User: The target is a GCN5 N-acetyltransferase from Micromonosporaceae, possibly just one domain, and the binder is a nanobody.

Target sequence: MTFEIRPAGPADGRAIAEVHRETWAATYTRWIPDVVAAYDVDRSAENWANEAAADSGHLMVAESDGTVLGFACSGPARGDDVDGAGEVYAIYVRPDRHGGGIGRALMADALGWMAGLGQPECILWVVEQSTRSRAFYESVGFRLDEGPGATEPWRGIMTVRYRRPLTKS

Starting design: EVQLVESGGGLVQPGGSLRLSCAASGFFLRHYNMSWVRQAPGKGLEWVSYIEAFIFIDNYADSVKGRFTISRDNSKNTLYLQMNSLRAEDTASYYCARLGHGSLLPDVWGQGTLVTVSS

This is the structural model for those sequences.
Amino acid sequence: MTFEIRPAGPADGRAIAEVHRETWAATYTRWIPDVVAAYDVDRSAENWANEAAADSGHLMVAESDGTVLGFACSGPARGDDVDGAGEVYAIYVRPDRHGGGIGRALMADALGWMAGLGQPECILWVVEQSTRSRAFYESVGFRLDEGPGATEPWRGIMTVRYRRPLTKS
Amino acid sequence: EVQLVESGGGLVQPGGSLRLSCAASGFFLRHYNMSWVRQAPGKGLEWVSYIEAFIFIDNYADSVKGRFTISRDNSKNTLYLQMNSLRAEDTASYYCARLGHGSLLPDVWGQGTLVTVSS
């Protein structure tokens, strides 16, 4: 299967929200079933459309033949201890499309964008218990951040921060 | 430095609508879970709504569900509360609040904006 990475537009809002809901259900139901069940696709579609229109960060989709297969959203990093870093806020691929290189392509695009801005490193946050997600981030060059402030509870479960240096290419 | 400034309050008839705004400065709004909290005259604080950072999950108190909508515009660094079908019991000072990372407690508050729902 071939796909291309392109900027999201406002018309992609629903497609992004559906990918987000589907991947959240597949990934997080075991830990936060009430949050997953409460996911409002219509509201999220509006929010993603607004994010695409805002041009305030980097929101990209992977698309094949008019179908959105995945997306990534990136921008300035949170936290005083990572000043100047970029952050991948979200990266999700439809569960039935895993293993086809889409996640790696979305990540490569995000890292390239941050490096082009001159950012020295990229961070992200991931549920501590999500061993599959952590393995993916490690496979693309992220390392677990063991410093103070690099763990944070979220809805009763712990999240951990990963870091990756950026090399401008 | 870090500030939240609410606006858009006022007098409105029952059944009417208002849109509250909360302008954030000194931080990126998109990095934080954000909340609206209200305080009716002579009463304690009541959570109204929140929106999660990055993932755009929003949630509402039962008393406002279906009538109020929280949203944000990250390009303007502004949080909103759209209030429809207003009732007398919605009369309160409304506060925008930033929740600390990993916390359910606000760490930054706005000054509040008064909404009065009266005939």

What is the site like?

Reply: It spans target helices bearing Trp24, Arg43, Trp48 and Glu51, strands bearing Tyr89, Glu152 and Trp154, and loops bearing Arg78 and Arg155. Numbering is sequential along each chain, not by an antibody scheme. All structures and binding changes here are predicted, not measured.

User: In CDR2, Phe54 rests on the target's Arg78 and Tyr89, Ile55 on its Trp24, and Phe56 on its Asn47, Trp48 and Glu51. Does combining F54E, I55V and F56D improve recognition?

Reply: No, predicted recognition worsens, and no reliable pose emerges. Carboxylates probably suit this aromatic surface poorly, though the replacements cannot be judged separately.

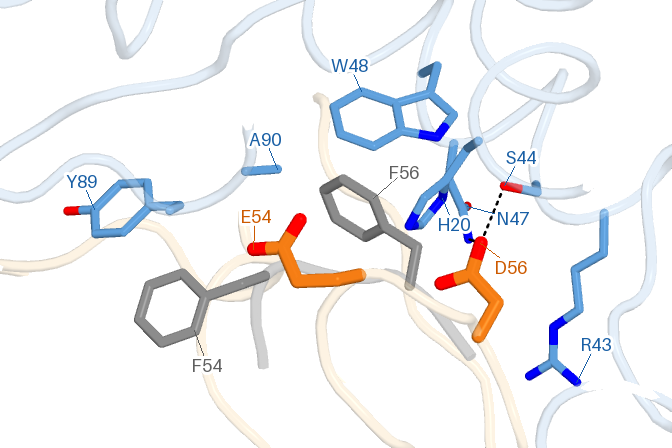
F54E and F56D near the target's Asn47, Trp48 and Tyr89, with old side chains gray, new ones orange and target residues blue. Only one of the repeated predictions is pictured each time, with dashes for its possible hydrogen bonds; the text follows the consensus of the predictions, so the two can differ.

User: Gly102 in CDR3 grazes the target's Glu152 and Pro153. What does G102S do to the strength of the complex?

Reply: It greatly strengthens the modelled complex, becoming the best design so far. Ser102 packs against the target's Glu152 and hydrogen-bonds to it through the backbone. The pose also shifts, with binder His31 gaining a hydrogen bond to target Glu51, so the benefit may extend beyond serine's own contacts.

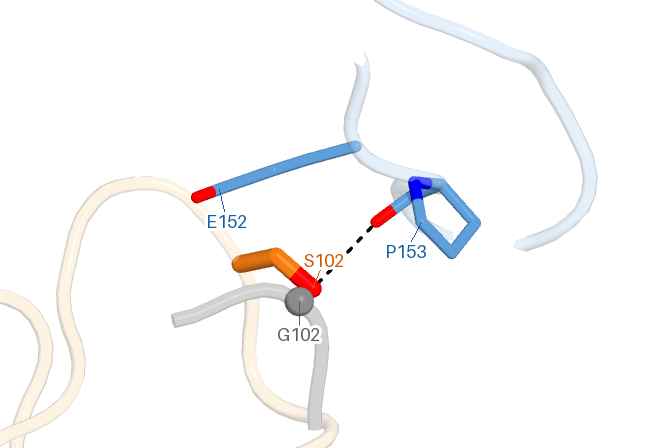
G102S beside the target's Glu152 and Pro153.

User: Arg98 in CDR3 only brushes the target's Asp80. Does R98K make the binder stick better?

Reply: No, predicted binding is much worse, with no dependable pose. So slight a contact cannot explain this; arginine may support the loop's shape.

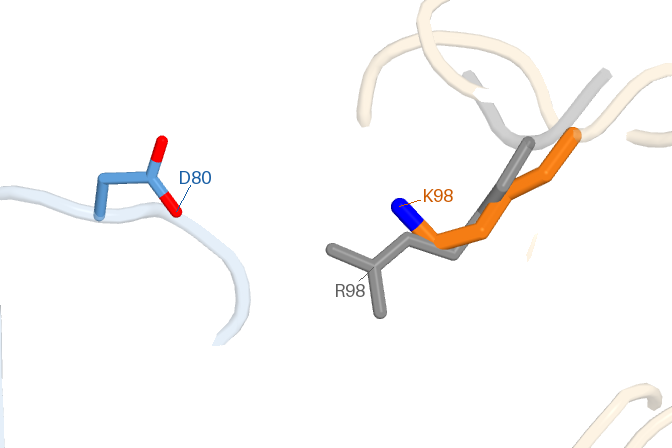
R98K near the target's Asp80.

User: Leu104 in CDR3 lies against the target's Pro153. True or false: with L104M, the binder holds less well than the best design so far.

Reply: False; it is predicted to bind about as well. Met104 finds no stable contact, while binder His101 and Ser102 gain hydrogen bonds to target Glu152, possibly compensating. Leucine stays.

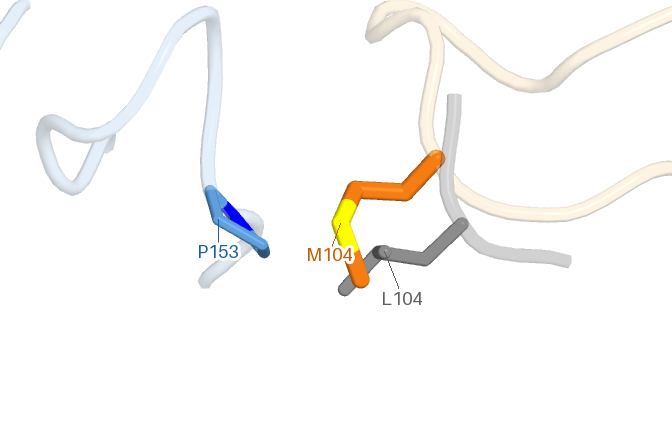
L104M near the target's Pro153.

User: In CDR1, Phe28 touches the target's Ser56, while Arg30 hydrogen-bonds to that serine and forms a salt bridge with target Glu51. CDR3's Ser103 has no lasting contact. Is binding diminished with F28Y, R30S and S103G?

Reply: No, predicted binding is essentially unchanged, and none is kept. Tyr28 adds a hydrogen bond to the target's Asp55 backbone, Ser30 hydrogen-bonds to its Glu51, and Gly103 stays free. The salt bridge seems dispensable in this combination.

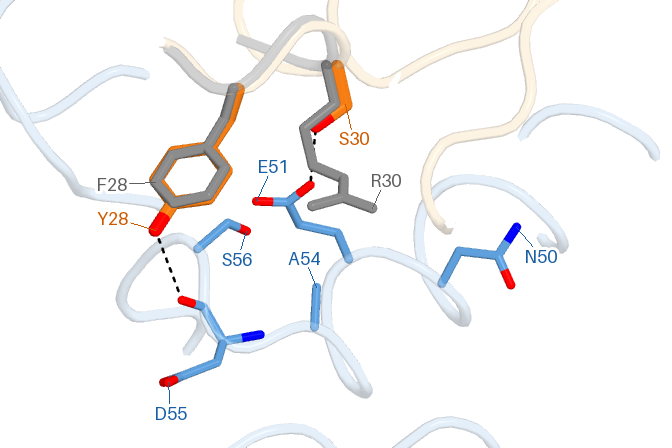
R30S and F28Y by the target's Glu51, Asp55 and Ser56.

User: Asp58 in CDR2 forms a salt bridge with the target's Arg43, and Leu104 meets its Pro153. Do D58E and L104F improve recognition?

Reply: No, predicted recognition worsens. Glu58 keeps the bridge and Phe104 lies against target Arg155, but binder His101 loses its hydrogen bond to target Thr159. Either larger side chain might displace the loops.

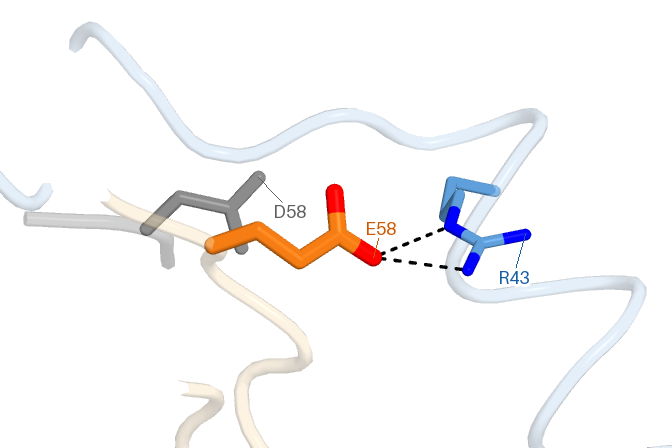
D58E beside the target's Arg43.

User: What does F28Y alone do to the complex, given Phe28's contact with the target's Ser56?

Reply: Nothing notable to its predicted strength, so phenylalanine remains. Tyr28 touches the target's Ser56 and Pro76, and its hydroxyl apparently adds little.

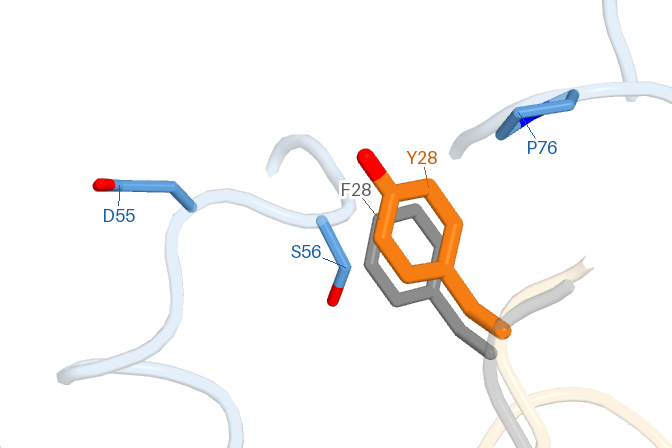
F28Y near the target's Asp55, Ser56 and Pro76.

User: Glu52 in CDR2 hydrogen-bonds to the target's Trp154 and forms a salt bridge with its Arg155. Does E52N make the binder stick better?

Reply: No, predicted binding falls sharply, and the pose becomes uncertain. Shorter, neutral asparagine cannot make the salt bridge, suggesting that charge, reach or both matter here.

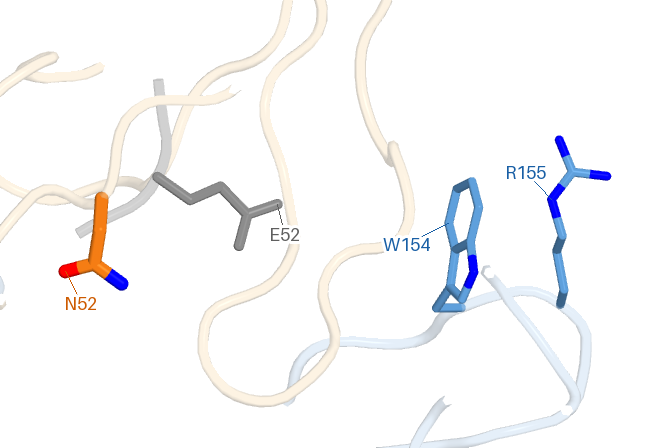
E52N by the target's Trp154 and Arg155.

User: Asp58 pairs with the target's Arg43, Ser102 contacts its Glu152, and Leu104 its Pro153. True or false: D58E, S102R and L104Y together weaken binding.

Reply: True, predicted binding is weaker. Glu58 retains the bridge and Tyr104 hydrogen-bonds to target Arg155. Arg102 packs against the target's Trp125, Glu152 and Trp154, but approaches its positively charged Arg78. Repulsion may contribute, although D58E with an aromatic at 104 also fares worse without that arginine.

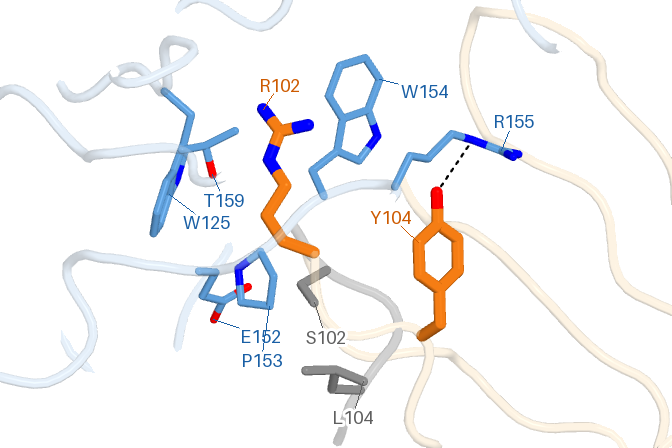
S102R and L104Y among the target's Trp125, Glu152, Trp154 and Arg155.

User: Phe28 rests on the target's Ser56, and Arg98 skims its Asp80. Is binding diminished with F28D and R98G?

Reply: Yes, predicted binding is diminished. Asp28 hydrogen-bonds to the target's Ser56, and Gly98 has no steady partner. Losing Arg98 may again be costly, but F28D could share responsibility.

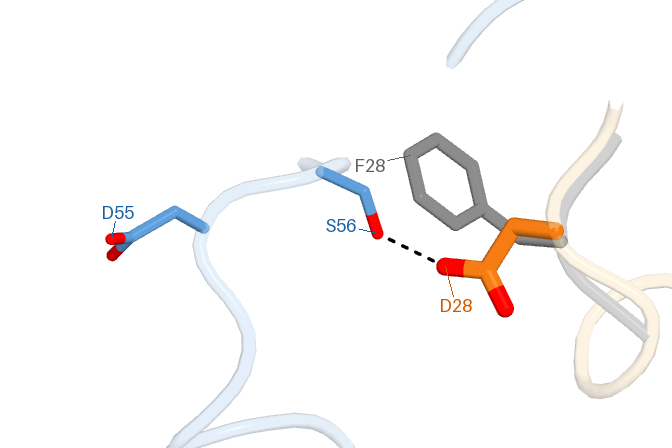
F28D near the target's Asp55 and Ser56.

User: Phe54 now sits against the target's Trp48 and Tyr89, and Ile55 against its Trp24 and Tyr39. Do F54Y and I55L improve recognition?

Reply: No, predicted recognition is far worse, with no trustworthy pose. A snug site might reject either the added hydroxyl or the altered branching.

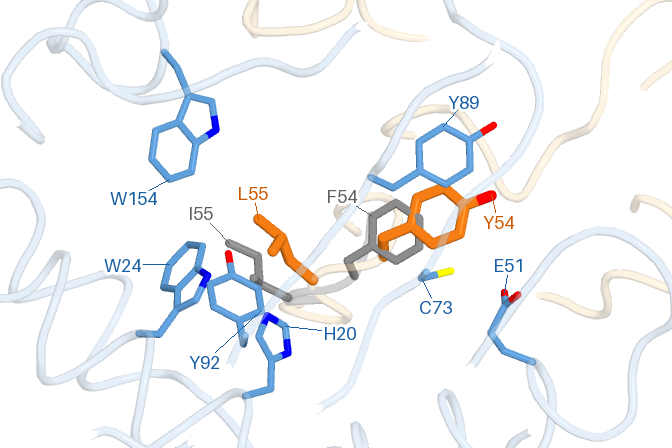
F54Y and I55L among the target's His20, Trp24 and Tyr89.

User: Arg30 engages the target's Glu51 and Ser56, while CDR3's Gly100 and Leu105 lack steady contacts. What do R30S, G100T and L105T do to the complex?

Reply: They strengthen it in the prediction, giving a new best design so far. Ser30 hydrogen-bonds to target Glu51, Thr100 grazes target Glu152, and Thr105 stays free. Binder His101 and Ser102 gain hydrogen bonds to that Glu152, but they also do so with L104M, without benefit. The contacts leave the gain unexplained, and no single replacement earns the credit.

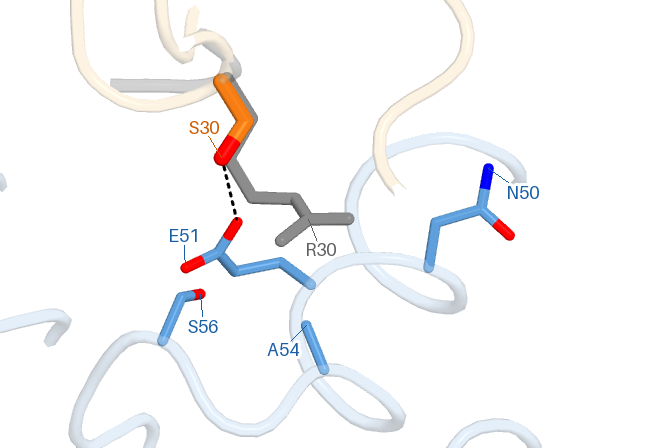
R30S near the target's Glu51 and Ser56.

User: Ser102 now hydrogen-bonds to the target's Glu152 and Thr159 and touches its Trp154, while Leu104 has no stable partner. Do S102G and L104G make the binder stick better?

Reply: Yes, predicted binding improves, and this candidate becomes the best design so far. Gly102 touches the target only lightly, while Gly104's backbone hydrogen-bonds to target Glu152. Flexibility may let the main chain settle closer. Serine's earlier advantage thus seems to depend on the surrounding loop.

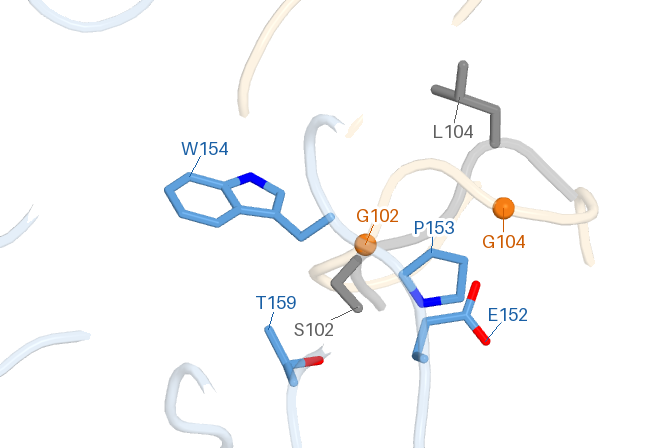
S102G and L104G by the target's Glu152, Pro153, Trp154 and Thr159.

User: Ile55 now nestles among the target's His20, Trp24, Tyr39, Ser44 and Trp48. Phe56 touches its Asp40 and Arg43, and CDR3's Asp107 lies near its like-charged Asp80. True or false: I55L, F56V and D107L together weaken binding.

Reply: True, predicted binding drops. Leu55 loses the target's Ser44 and Trp48, and Val56 shifts toward its Asn47, losing a backbone hydrogen bond with its Asp40. Leu107 removes the like-charge pairing, but a poorer CDR2 fit probably outweighs any relief.

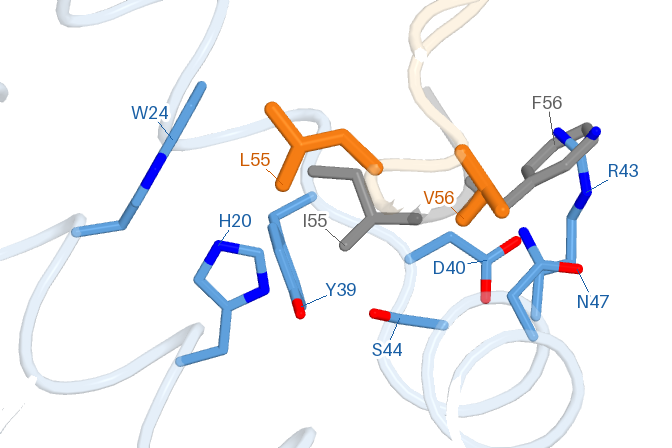
I55L and F56V among the target's Trp24, Tyr39, Asp40 and Arg43.

User: Phe28 touches the target's Ser56, and Phe54 packs against its Trp48, Glu51, Cys73 and Tyr89. Is binding diminished with F28Y and F54K?

Reply: Yes, predicted binding is greatly diminished. Tyr28 keeps its contact, and Lys54 forms a salt bridge with target Glu51 but loses target Cys73. Since F28Y alone is neutral in an earlier design, F54K is the likelier cause: the bridge seemingly cannot repay the lost ring packing.

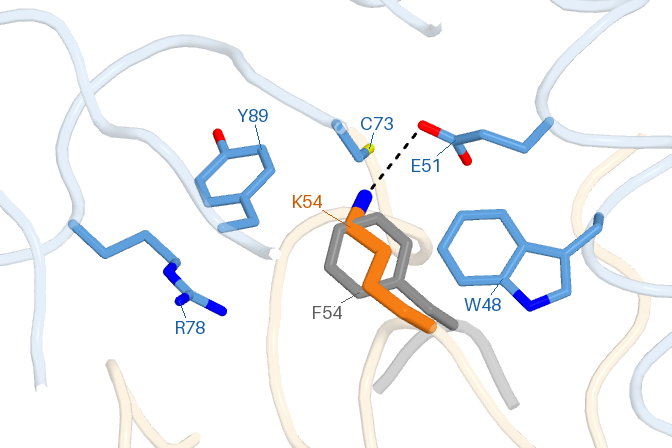
F54K among the target's Trp48, Glu51, Cys73 and Tyr89.

User: Which design is best overall, and what does this target want?

Reply: The best carries R30S, G100T, L104G and L105T, with position 102 back to glycine. It is predicted to bind far better than the start, with a confidently modelled interface.

Final design: EVQLVESGGGLVQPGGSLRLSCAASGFFLSHYNMSWVRQAPGKGLEWVSYIEAFIFIDNYADSVKGRFTISRDNSKNTLYLQMNSLRAEDTASYYCARLTHGSGTPDVWGQGTLVTVSS

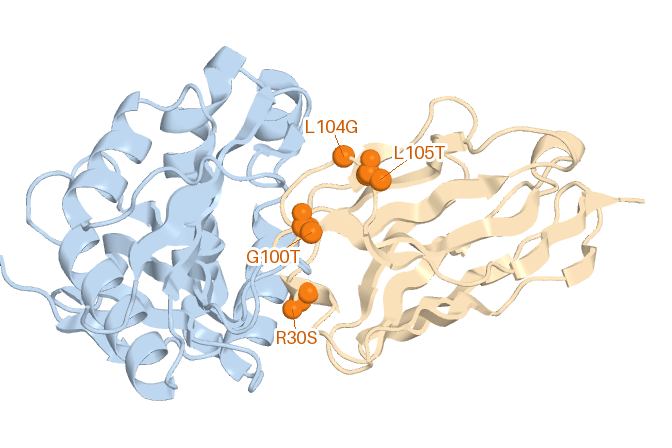
The final complex, with the target pale blue, the binder pale orange and side chains differing from the start as orange spheres.

The predictions favor an intact CDR2: acidic Glu52 facing the target's Trp154 and Arg155, and hydrophobic Phe54, Ile55, Phe56 and Ile57 along the surface formed by its Trp24, Tyr39, Arg43, Trp48 and Tyr89. Every candidate altering positions 54 to 56 fares worse, though always with several replacements at once.

In CDR1, the favored design uses small, polar Ser30 and His31 to hydrogen-bond to target Glu51, and position 28 accepts phenylalanine or tyrosine. In CDR3, His101 packs against target Trp125, while glycines at 102 and 104 accompany backbone hydrogen bonds to the target's Glu152 and Pro153.

The predictions argue against replacing Arg98, neutralizing Glu52, putting charge at 54, or pairing Glu58 with an aromatic at 104.